# Editing a minibinder against a CBS domain-containing protein

The target was a CBS domain-containing protein from Pseudonocardiaceae.

Target sequence: MELATAPVISIDDETDALAALRAMHTNQIRHLPVLSAGSCVGIVSETDLLTGLLTRTRGPLPTCGELCRRPAPSVDERASRAHVARVMRESASDAVVVWSGRHVVGVLTAVDLVRSLVQEGETP

Starting binder: MKYKFFIKSKLDVVSALRKAAKEKFSEKEIKNLKNNGEIIEFLREVLDEIFSQMEENGLNFEFIEN

Co-folded model of the target and the binder:
Amino acid sequence: MELATAPVISIDDETDALAALRAMHTNQIRHLPVLSAGSCVGIVSETDLLTGLLTRTRGPLPTCGELCRRPAPSVDERASRAHVARVMRESASDAVVVWSGRHVVGVLTAVDLVRSLVQEGETP
Amino acid sequence: MKYKFFIKSKLDVVSALRKAAKEKFSEKEIKNLKNNGEIIEFLREVLDEIFSQMEENGLNFEFIEN
């Protein structure tokens, strides 16, 4: 898949939800792979962060580790669009983590997938 | 945006976000925000404005990233 070419933006599992939302704002993204000791353990969405932030009324702010989906819905970088769509449906997630071997190389969203299909439909 | 946000801590951001939500949506709608894209979109816009005003006022995002 060549649908996501931007550098990977990820977040540590101990980072609080507000800091993660700021990172999403700064980078104009709505999903972050969540790392624990440098390894991807999950993925968190803007919706997950907002839900956690507004439902937690006492104590410290919730962390990305607490709010993320585990394990991260994932595909290999060579996955077909059909396979990606199947993973999204089966995980009830609008995003997947993209792997090259043992390394996270990106995030692919449902919007990205749809954009790819529209571009493919434009033929000479 | 018509209003300025007075932000000196992470709690001020959360309070501002909750206040904005309660002014537009019922408590029932807020409790179900995961299932309501309208609320999510609104909250995103409020947060974007809060973060923009913090940047304009020179507030340090270090308290968020630490």
């Amino acid at each position: 898949m060549e649908l996501a070419t931007a550098p990977v933006i990820s977040i540590d599992d101990e980072t609080d939800a507000l800091a993660a939302l700021r990172a999403m704002h700064t980078n104009q993204i709505r999903h972050l792979p969540v790392l624990s000791a440098g390894s991807c353990v999950g993925i968190v969405s803007e919706t997950d962060l907002l839900t956690g932030l507004l439902t937690r009324t006492r104590g410290p702010l919730p962390t990305c580790g607490e709010l993320c989906r585990r394990p991260a819905p994932s595909v290999d970088e060579r996955a077909s669009r059909a396979h990606v769509a199947r993973v999204m449906r089966e995980s009830a997630s609008d995003a997947v983590v993209v792997w090259s071997g043992r390394h996270v190389v990106g995030v692919l969203t449902a919007v990205d997938l749809v954009r790819s299909l529209v571009q493919e439909g434009e033929t000479p | 945006m018509k209003y300025k946000f007075f932000i000196k801590s992470k709690l001020d951001v959360v309070s501002a976000l909750r206040k904005a939500a309660k002014e537009k949506f019922s408590e029932k709608e807020i409790k179900n925000l995961k299932n309501n894209g309208e609320i999510i979109e609104f909250l995103r816009e409020v947060l974007d404005e809060i973060f923009s005003q913090m940047e304009e006022n020179g507030l340090n995002f270090e308290f968020i990233e630490n």

Every structure and binding effect here was computed rather than measured.

## 1. Leu33Pro

Carrying Leu33Pro, the binder was predicted to bind much like the starting design, which remained the template. In a binder loop, Leu33 had rested against the target's Thr51 and Leu54. Proline kept both and reached Thr55, while binder Leu17 lost touch with target Leu54, perhaps an even trade.

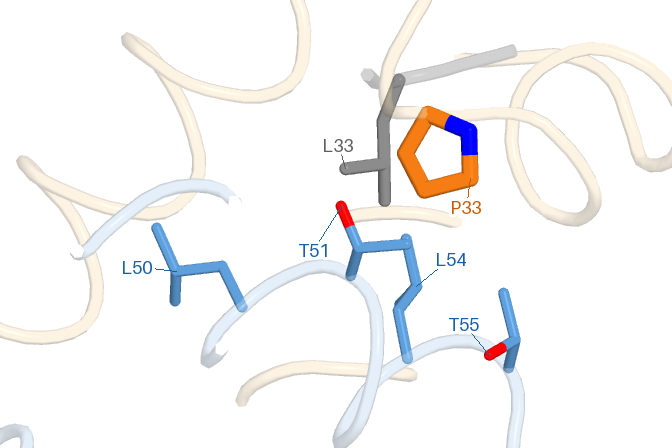
Leu33Pro, with the old side chain in gray, the new one in orange and target Leu50, Thr51, Leu54 and Thr55 in blue. Each close-up shows one of several predicted models, with close polar atoms joined by dashes; the text counts only contacts that most of the models share.

## 2. Ser52Ala and Glu65Gly

For Ser52Ala with Glu65Gly, the computed verdict was neutral, and neither was kept. Ser52, on the binder's third helix, had only grazed target His25, and alanine made no lasting contact. Loop position 65 had no stable partner before or after.

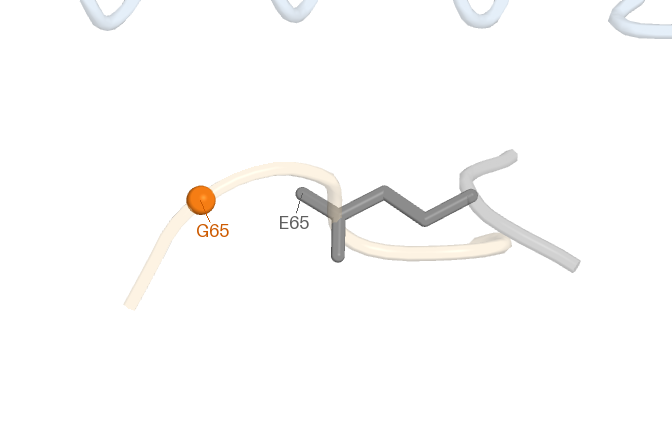
Glu65Gly, with the old binder laid onto the new pose and no target residue near enough to draw.

## 3. Asp48Ala

With Asp48Ala, predicted affinity went up, and this mutant became the template. The binder's Asp48, on helix 3, had leaned on target His25 and hydrogen-bonded to it, whereas alanine hardly reached it. Lost contacts do not explain a gain, though stripping water from the aspartate may have cost more than its bond repaid.

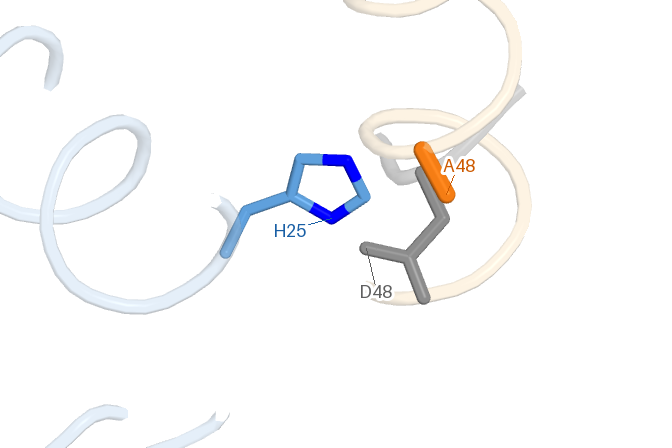
Asp48Ala beside target His25.

## 4. Leu33Ile, Leu43Asn and Phe51Arg

Versus the template, the mutant with Leu33Ile, Leu43Asn and Phe51Arg was predicted to be a far weaker binder and was dropped. It could not be placed reliably on the target, so its contacts were unknown.

On helix 3, Leu43 had covered target Leu50 and Leu54, and Phe51 had lain against target Leu18, Leu21, Arg22 and His25. Polar replacements plausibly suited this largely greasy surface poorly, although their effects could not be separated from the loop edit.

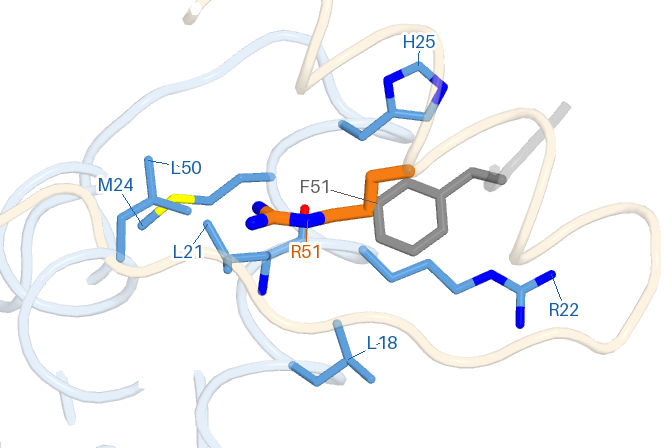
Phe51Arg laid onto the earlier design's pose, near target Leu18, Leu21, Arg22 and His25.

## 5. Leu11Lys and Lys31Ala

Carrying Leu11Lys and Lys31Ala, the binder was expected to bind more strongly, and both edits joined the template. On helix 1, Leu11 had made no lasting contact, but lysine hydrogen-bonded to the backbone of target Gly59. Its neighbour Lys10 stopped packing against target Asp16, and position 31, on helix 2, stayed out of the interface. The new bond may have helped, but neither edit was tried alone.

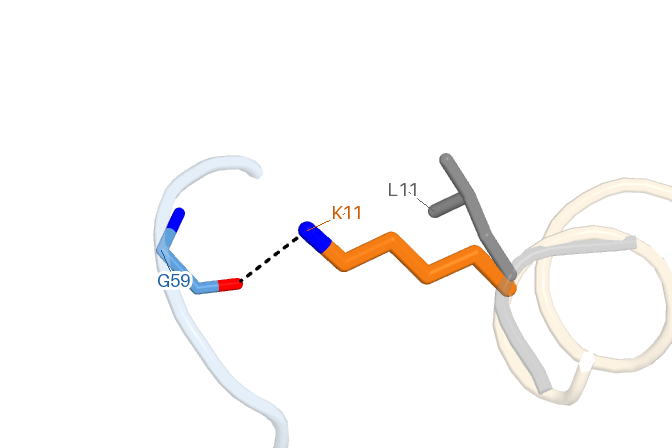
Leu11Lys beside target Gly59.

## 6. Val13Ile, Lys34Arg and Phe63Lys

For Val13Ile, Lys34Arg and Phe63Lys, the predicted verdict was a gain, and all three were carried forward. Loop residue Lys34 had only brushed target Thr47 and Thr51. Arginine settled against both and formed a salt bridge with the target's Asp48.

On helix 1, Ile13 met target Leu18 as valine had, while Leu17 eased away from target Leu54. Loop position 63 had no steady partner either way. Arginine made the most visible change, which did not prove that it caused the gain.

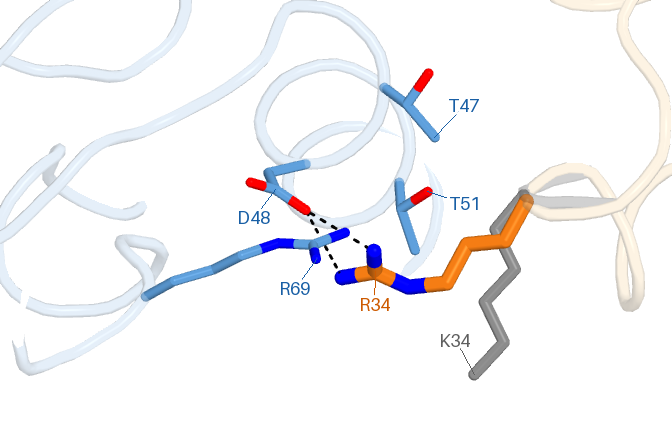
Lys34Arg with target Thr47, Asp48, Thr51 and Arg69.

## 7. Ser15Ala, Glu49Gln and Phe51Trp

With Ser15Ala, Glu49Gln and Phe51Trp, modelled affinity stayed flat, so the template stood. Tryptophan kept phenylalanine's contacts with target Arg22 and His25 and added Leu21, while binder positions 15 and 49 remained off the interface. The site apparently accepted a larger aromatic ring without rewarding it.

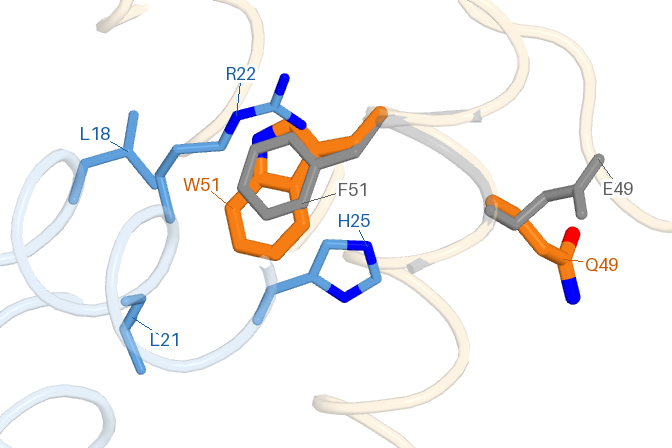
Phe51Trp and Glu49Gln with target Leu18, Leu21, Arg22 and His25.

## 8. Glu62Asp

Versus the template, the Glu62Asp mutant was predicted to be an equally good binder and was not adopted. The edit shortened a loop side chain while keeping its charge, and neither version steadily touched the target.

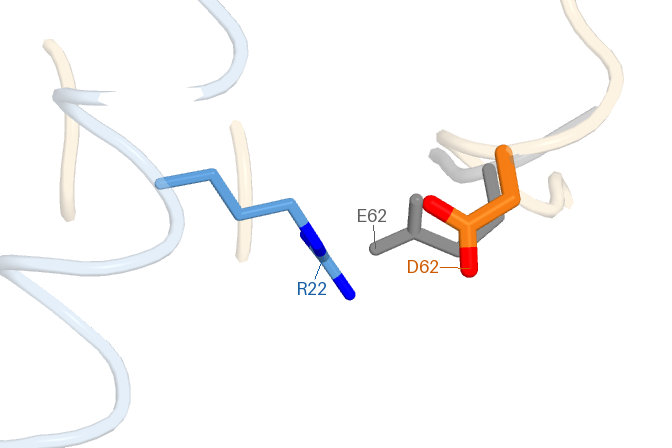
Glu62Asp with target Arg22.

## 9. Glu62Asp and Asn66Gln

Carrying Glu62Asp and Asn66Gln, the binder was computed to bind about as well as the template, which stayed unchanged. At the binder's C-terminus, Asn66 had skimmed target Asp16, and the longer glutamine also skimmed Leu61. Such glancing contacts probably counted for little, and binder Asp62 again found no partner.

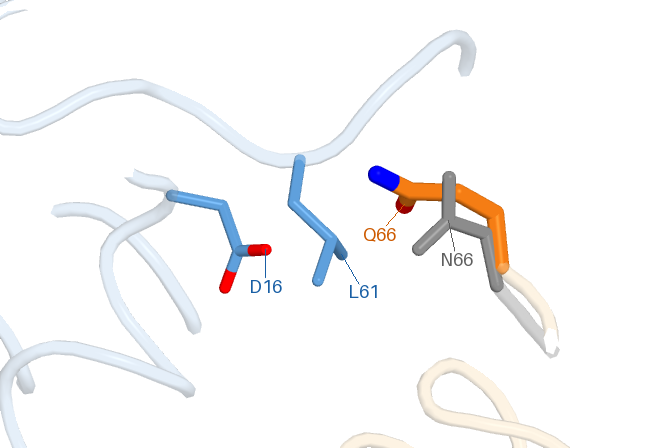
Asn66Gln near target Asp16 and Leu61.

## 10. Leu17Gly and Arg34Lys

For Leu17Gly with Arg34Lys, the computed verdict was a loss, and the pair was discarded. Lysine gave up the salt bridge to target Asp48 and most of the contact with Thr47 and Thr51. Glycine erased a light touch on target Leu54, against which binder Arg18 now settled. Either edit could have mattered, since glycine also tends to destabilize helices and here sat within helix 1.

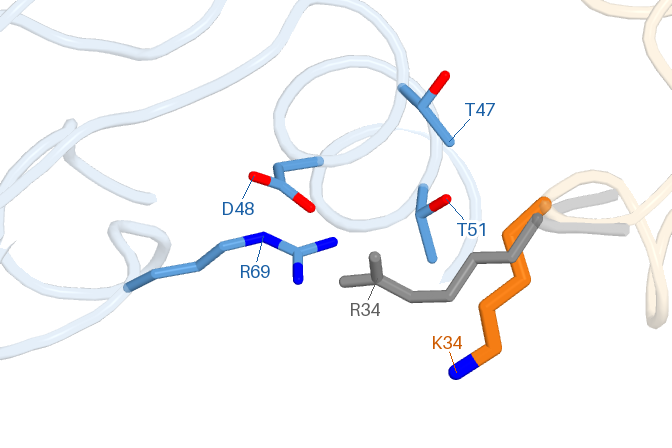
Arg34Lys with target Thr47, Asp48, Thr51 and Arg69.

## 11. Phe51Asn and Glu55Asp

With Phe51Asn and Glu55Asp, predicted affinity went down, and the template was retained. Asparagine swapped the ring's packing against target Arg22 and His25 for a hydrogen bond to Arg22. A turn along helix 3, Asp55 gained a faint contact with the same arginine. These polar contacts probably could not replace a broad aromatic face.

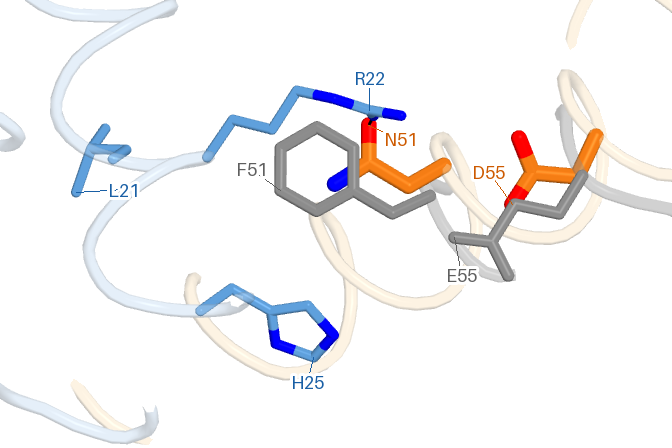
Phe51Asn and Glu55Asp with target Leu21, Arg22 and His25.

## 12. Arg34Lys

Versus the template, the Arg34Lys mutant was expected to bind about equally well, so arginine stayed. The salt bridge to target Asp48 vanished again, and contact with Thr47 and Thr51 faded, at no evident cost. This pointed to Leu17Gly as the likely problem in mutant 10, and suggested that mutant 6 owed more to Val13Ile or Phe63Lys than its contacts implied.

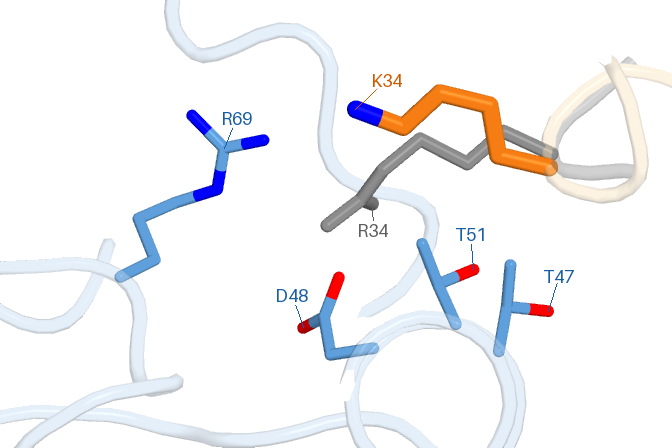
Arg34Lys beside target Thr47, Asp48, Thr51 and Arg69.

## 13. Ile40Lys and Phe51His

Carrying Ile40Lys and Phe51His, the binder was predicted to be weaker, and neither edit was kept. On helix 3, Ile40 had nestled against target Thr47 and Leu50, but lysine offered only a hydrogen bond to Thr47. Histidine touched and hydrogen-bonded to target Arg22 but let go of His25.

Elsewhere, binder Leu33 shifted from target Leu54 to Leu50, and binder Arg34 and Arg44 lost packing against target Thr51 and Arg30, respectively. Trading nonpolar surface for hydrogen bonds again seemed a poor bargain.

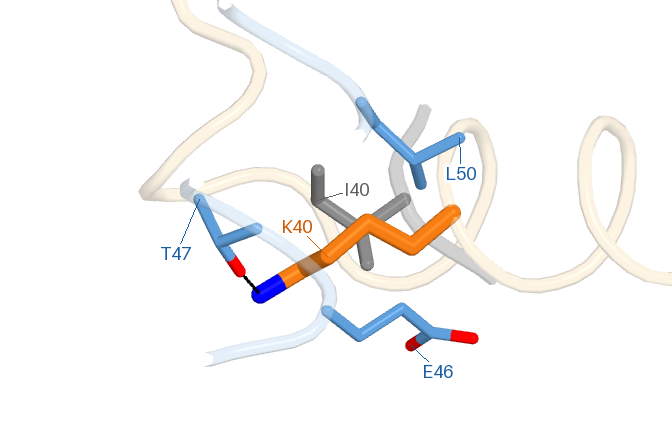
Ile40Lys with target Glu46, Thr47 and Leu50.

## 14. Arg44Met, Leu47Ala and Ala48Trp

For Arg44Met, Leu47Ala and Ala48Trp, all on helix 3, the modelled verdict was a loss, leaving the template in place. Arg44 had formed a salt bridge with target Glu46 while lying against the like-charged Arg30. Methionine instead touched target Leu21, Glu46 and Leu50. Alanine lost Leu47's hold on target Leu21, and tryptophan leaned on target His25.

Binder Ile40 also reached target Glu46, and binder Phe51 reached target Leu21. The added packing apparently could not offset losing the salt bridge, the leucine or both.

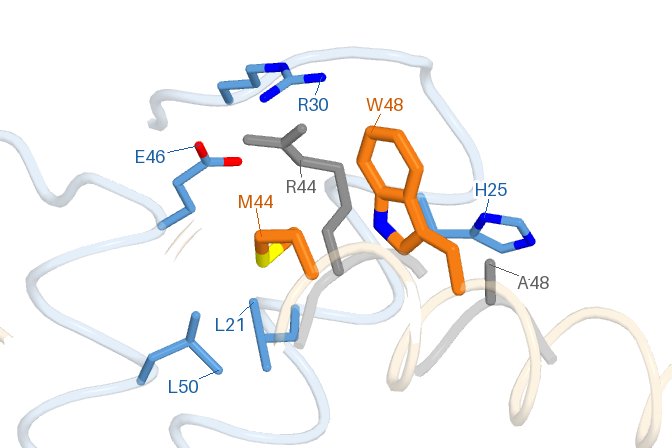
Arg44Met and Ala48Trp with target Leu21, His25, Arg30, Glu46 and Leu50.

## 15. Arg44Trp, Phe51Glu and Phe61Trp

With Arg44Trp, Phe51Glu and Phe61Trp, predicted affinity fell, and the mutant was set aside. Trp44 lay against target Leu21, His25 and Glu46, with a hydrogen bond replacing the salt bridge. Glu51 traded aromatic packing for a salt bridge to target Arg22. In the loop, Trp61 kept target Leu18 and Arg22 but lost Ala19.

Binder Val14 and Leu17 gained packing against target leucines, but Leu33 left target Leu54, and binder Arg18 lost its hydrogen bonds to the backbone of target Leu53 and Arg56. No single cause could be isolated.

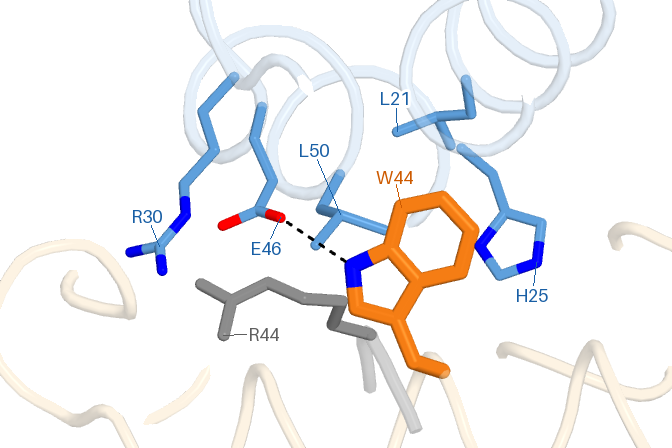
Arg44Trp with target Leu21, His25, Arg30, Glu46 and Leu50.

## 16. Phe51Arg and Phe61Val

Versus the template, the mutant with Phe51Arg and Phe61Val was predicted to be the weaker binder and was rejected. Arg51 still touched target His25 but put a positive charge beside Arg22. The small Val61 lost target Leu18 and Ala19 and scarcely reached Arg22. Repulsion and lost aromatic cover probably outweighed new contacts from binder Val14 to target Leu61 and from binder Arg18 to target Leu54 and Thr57.

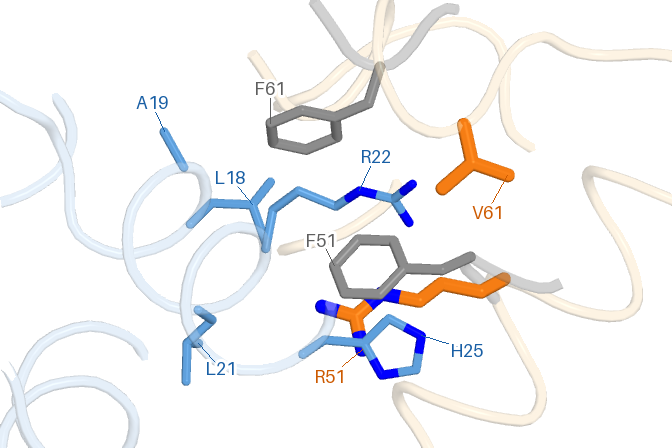
Phe51Arg and Phe61Val with target Leu18, Ala19, Leu21, Arg22 and His25.

## What this target wants from a binder

The best design was mutant 6, carrying Leu11Lys, Val13Ile, Lys31Ala, Lys34Arg, Asp48Ala and Phe63Lys. It was predicted to bind far better than the start, with a confidently modelled interface.

Final binder: MKYKFFIKSKKDIVSALRKAAKEKFSEKEIANLRNNGEIIEFLREVLAEIFSQMEENGLNFEKIEN

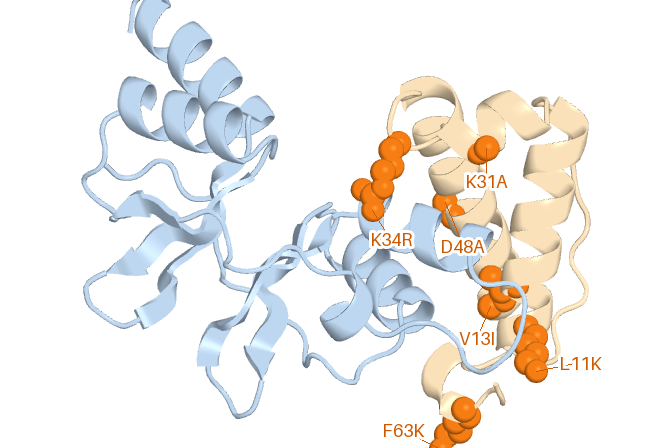
The final complex, with the target in pale blue, the binder in pale orange and side chains that differ from the start as orange spheres.

The predictions favor nonpolar cover for the target's helical leucines: binder Ile13 and Phe61 on target Leu18, binder Leu47 on target Leu21, binder Ile40 and Leu43 on target Leu50, and binder Leu33 on target Leu54. At binder position 51, they favor phenylalanine or tryptophan against target Arg22 and His25. Every mutant with a polar or charged residue there fared worse, although each carried other edits. At binder position 48, alanine beat aspartate, the only gain traced to a single edit.

Around that core, the favored design paired binder Lys10 with target Asp16, binder Arg44 with target Glu46, and binder Arg18 with the target backbone. Lysine at binder position 11 may help, while position 34 accepted arginine or lysine. The predictions argue against glycine at binder position 17, and against giving up hydrophobic packing to gain a hydrogen bond or salt bridge.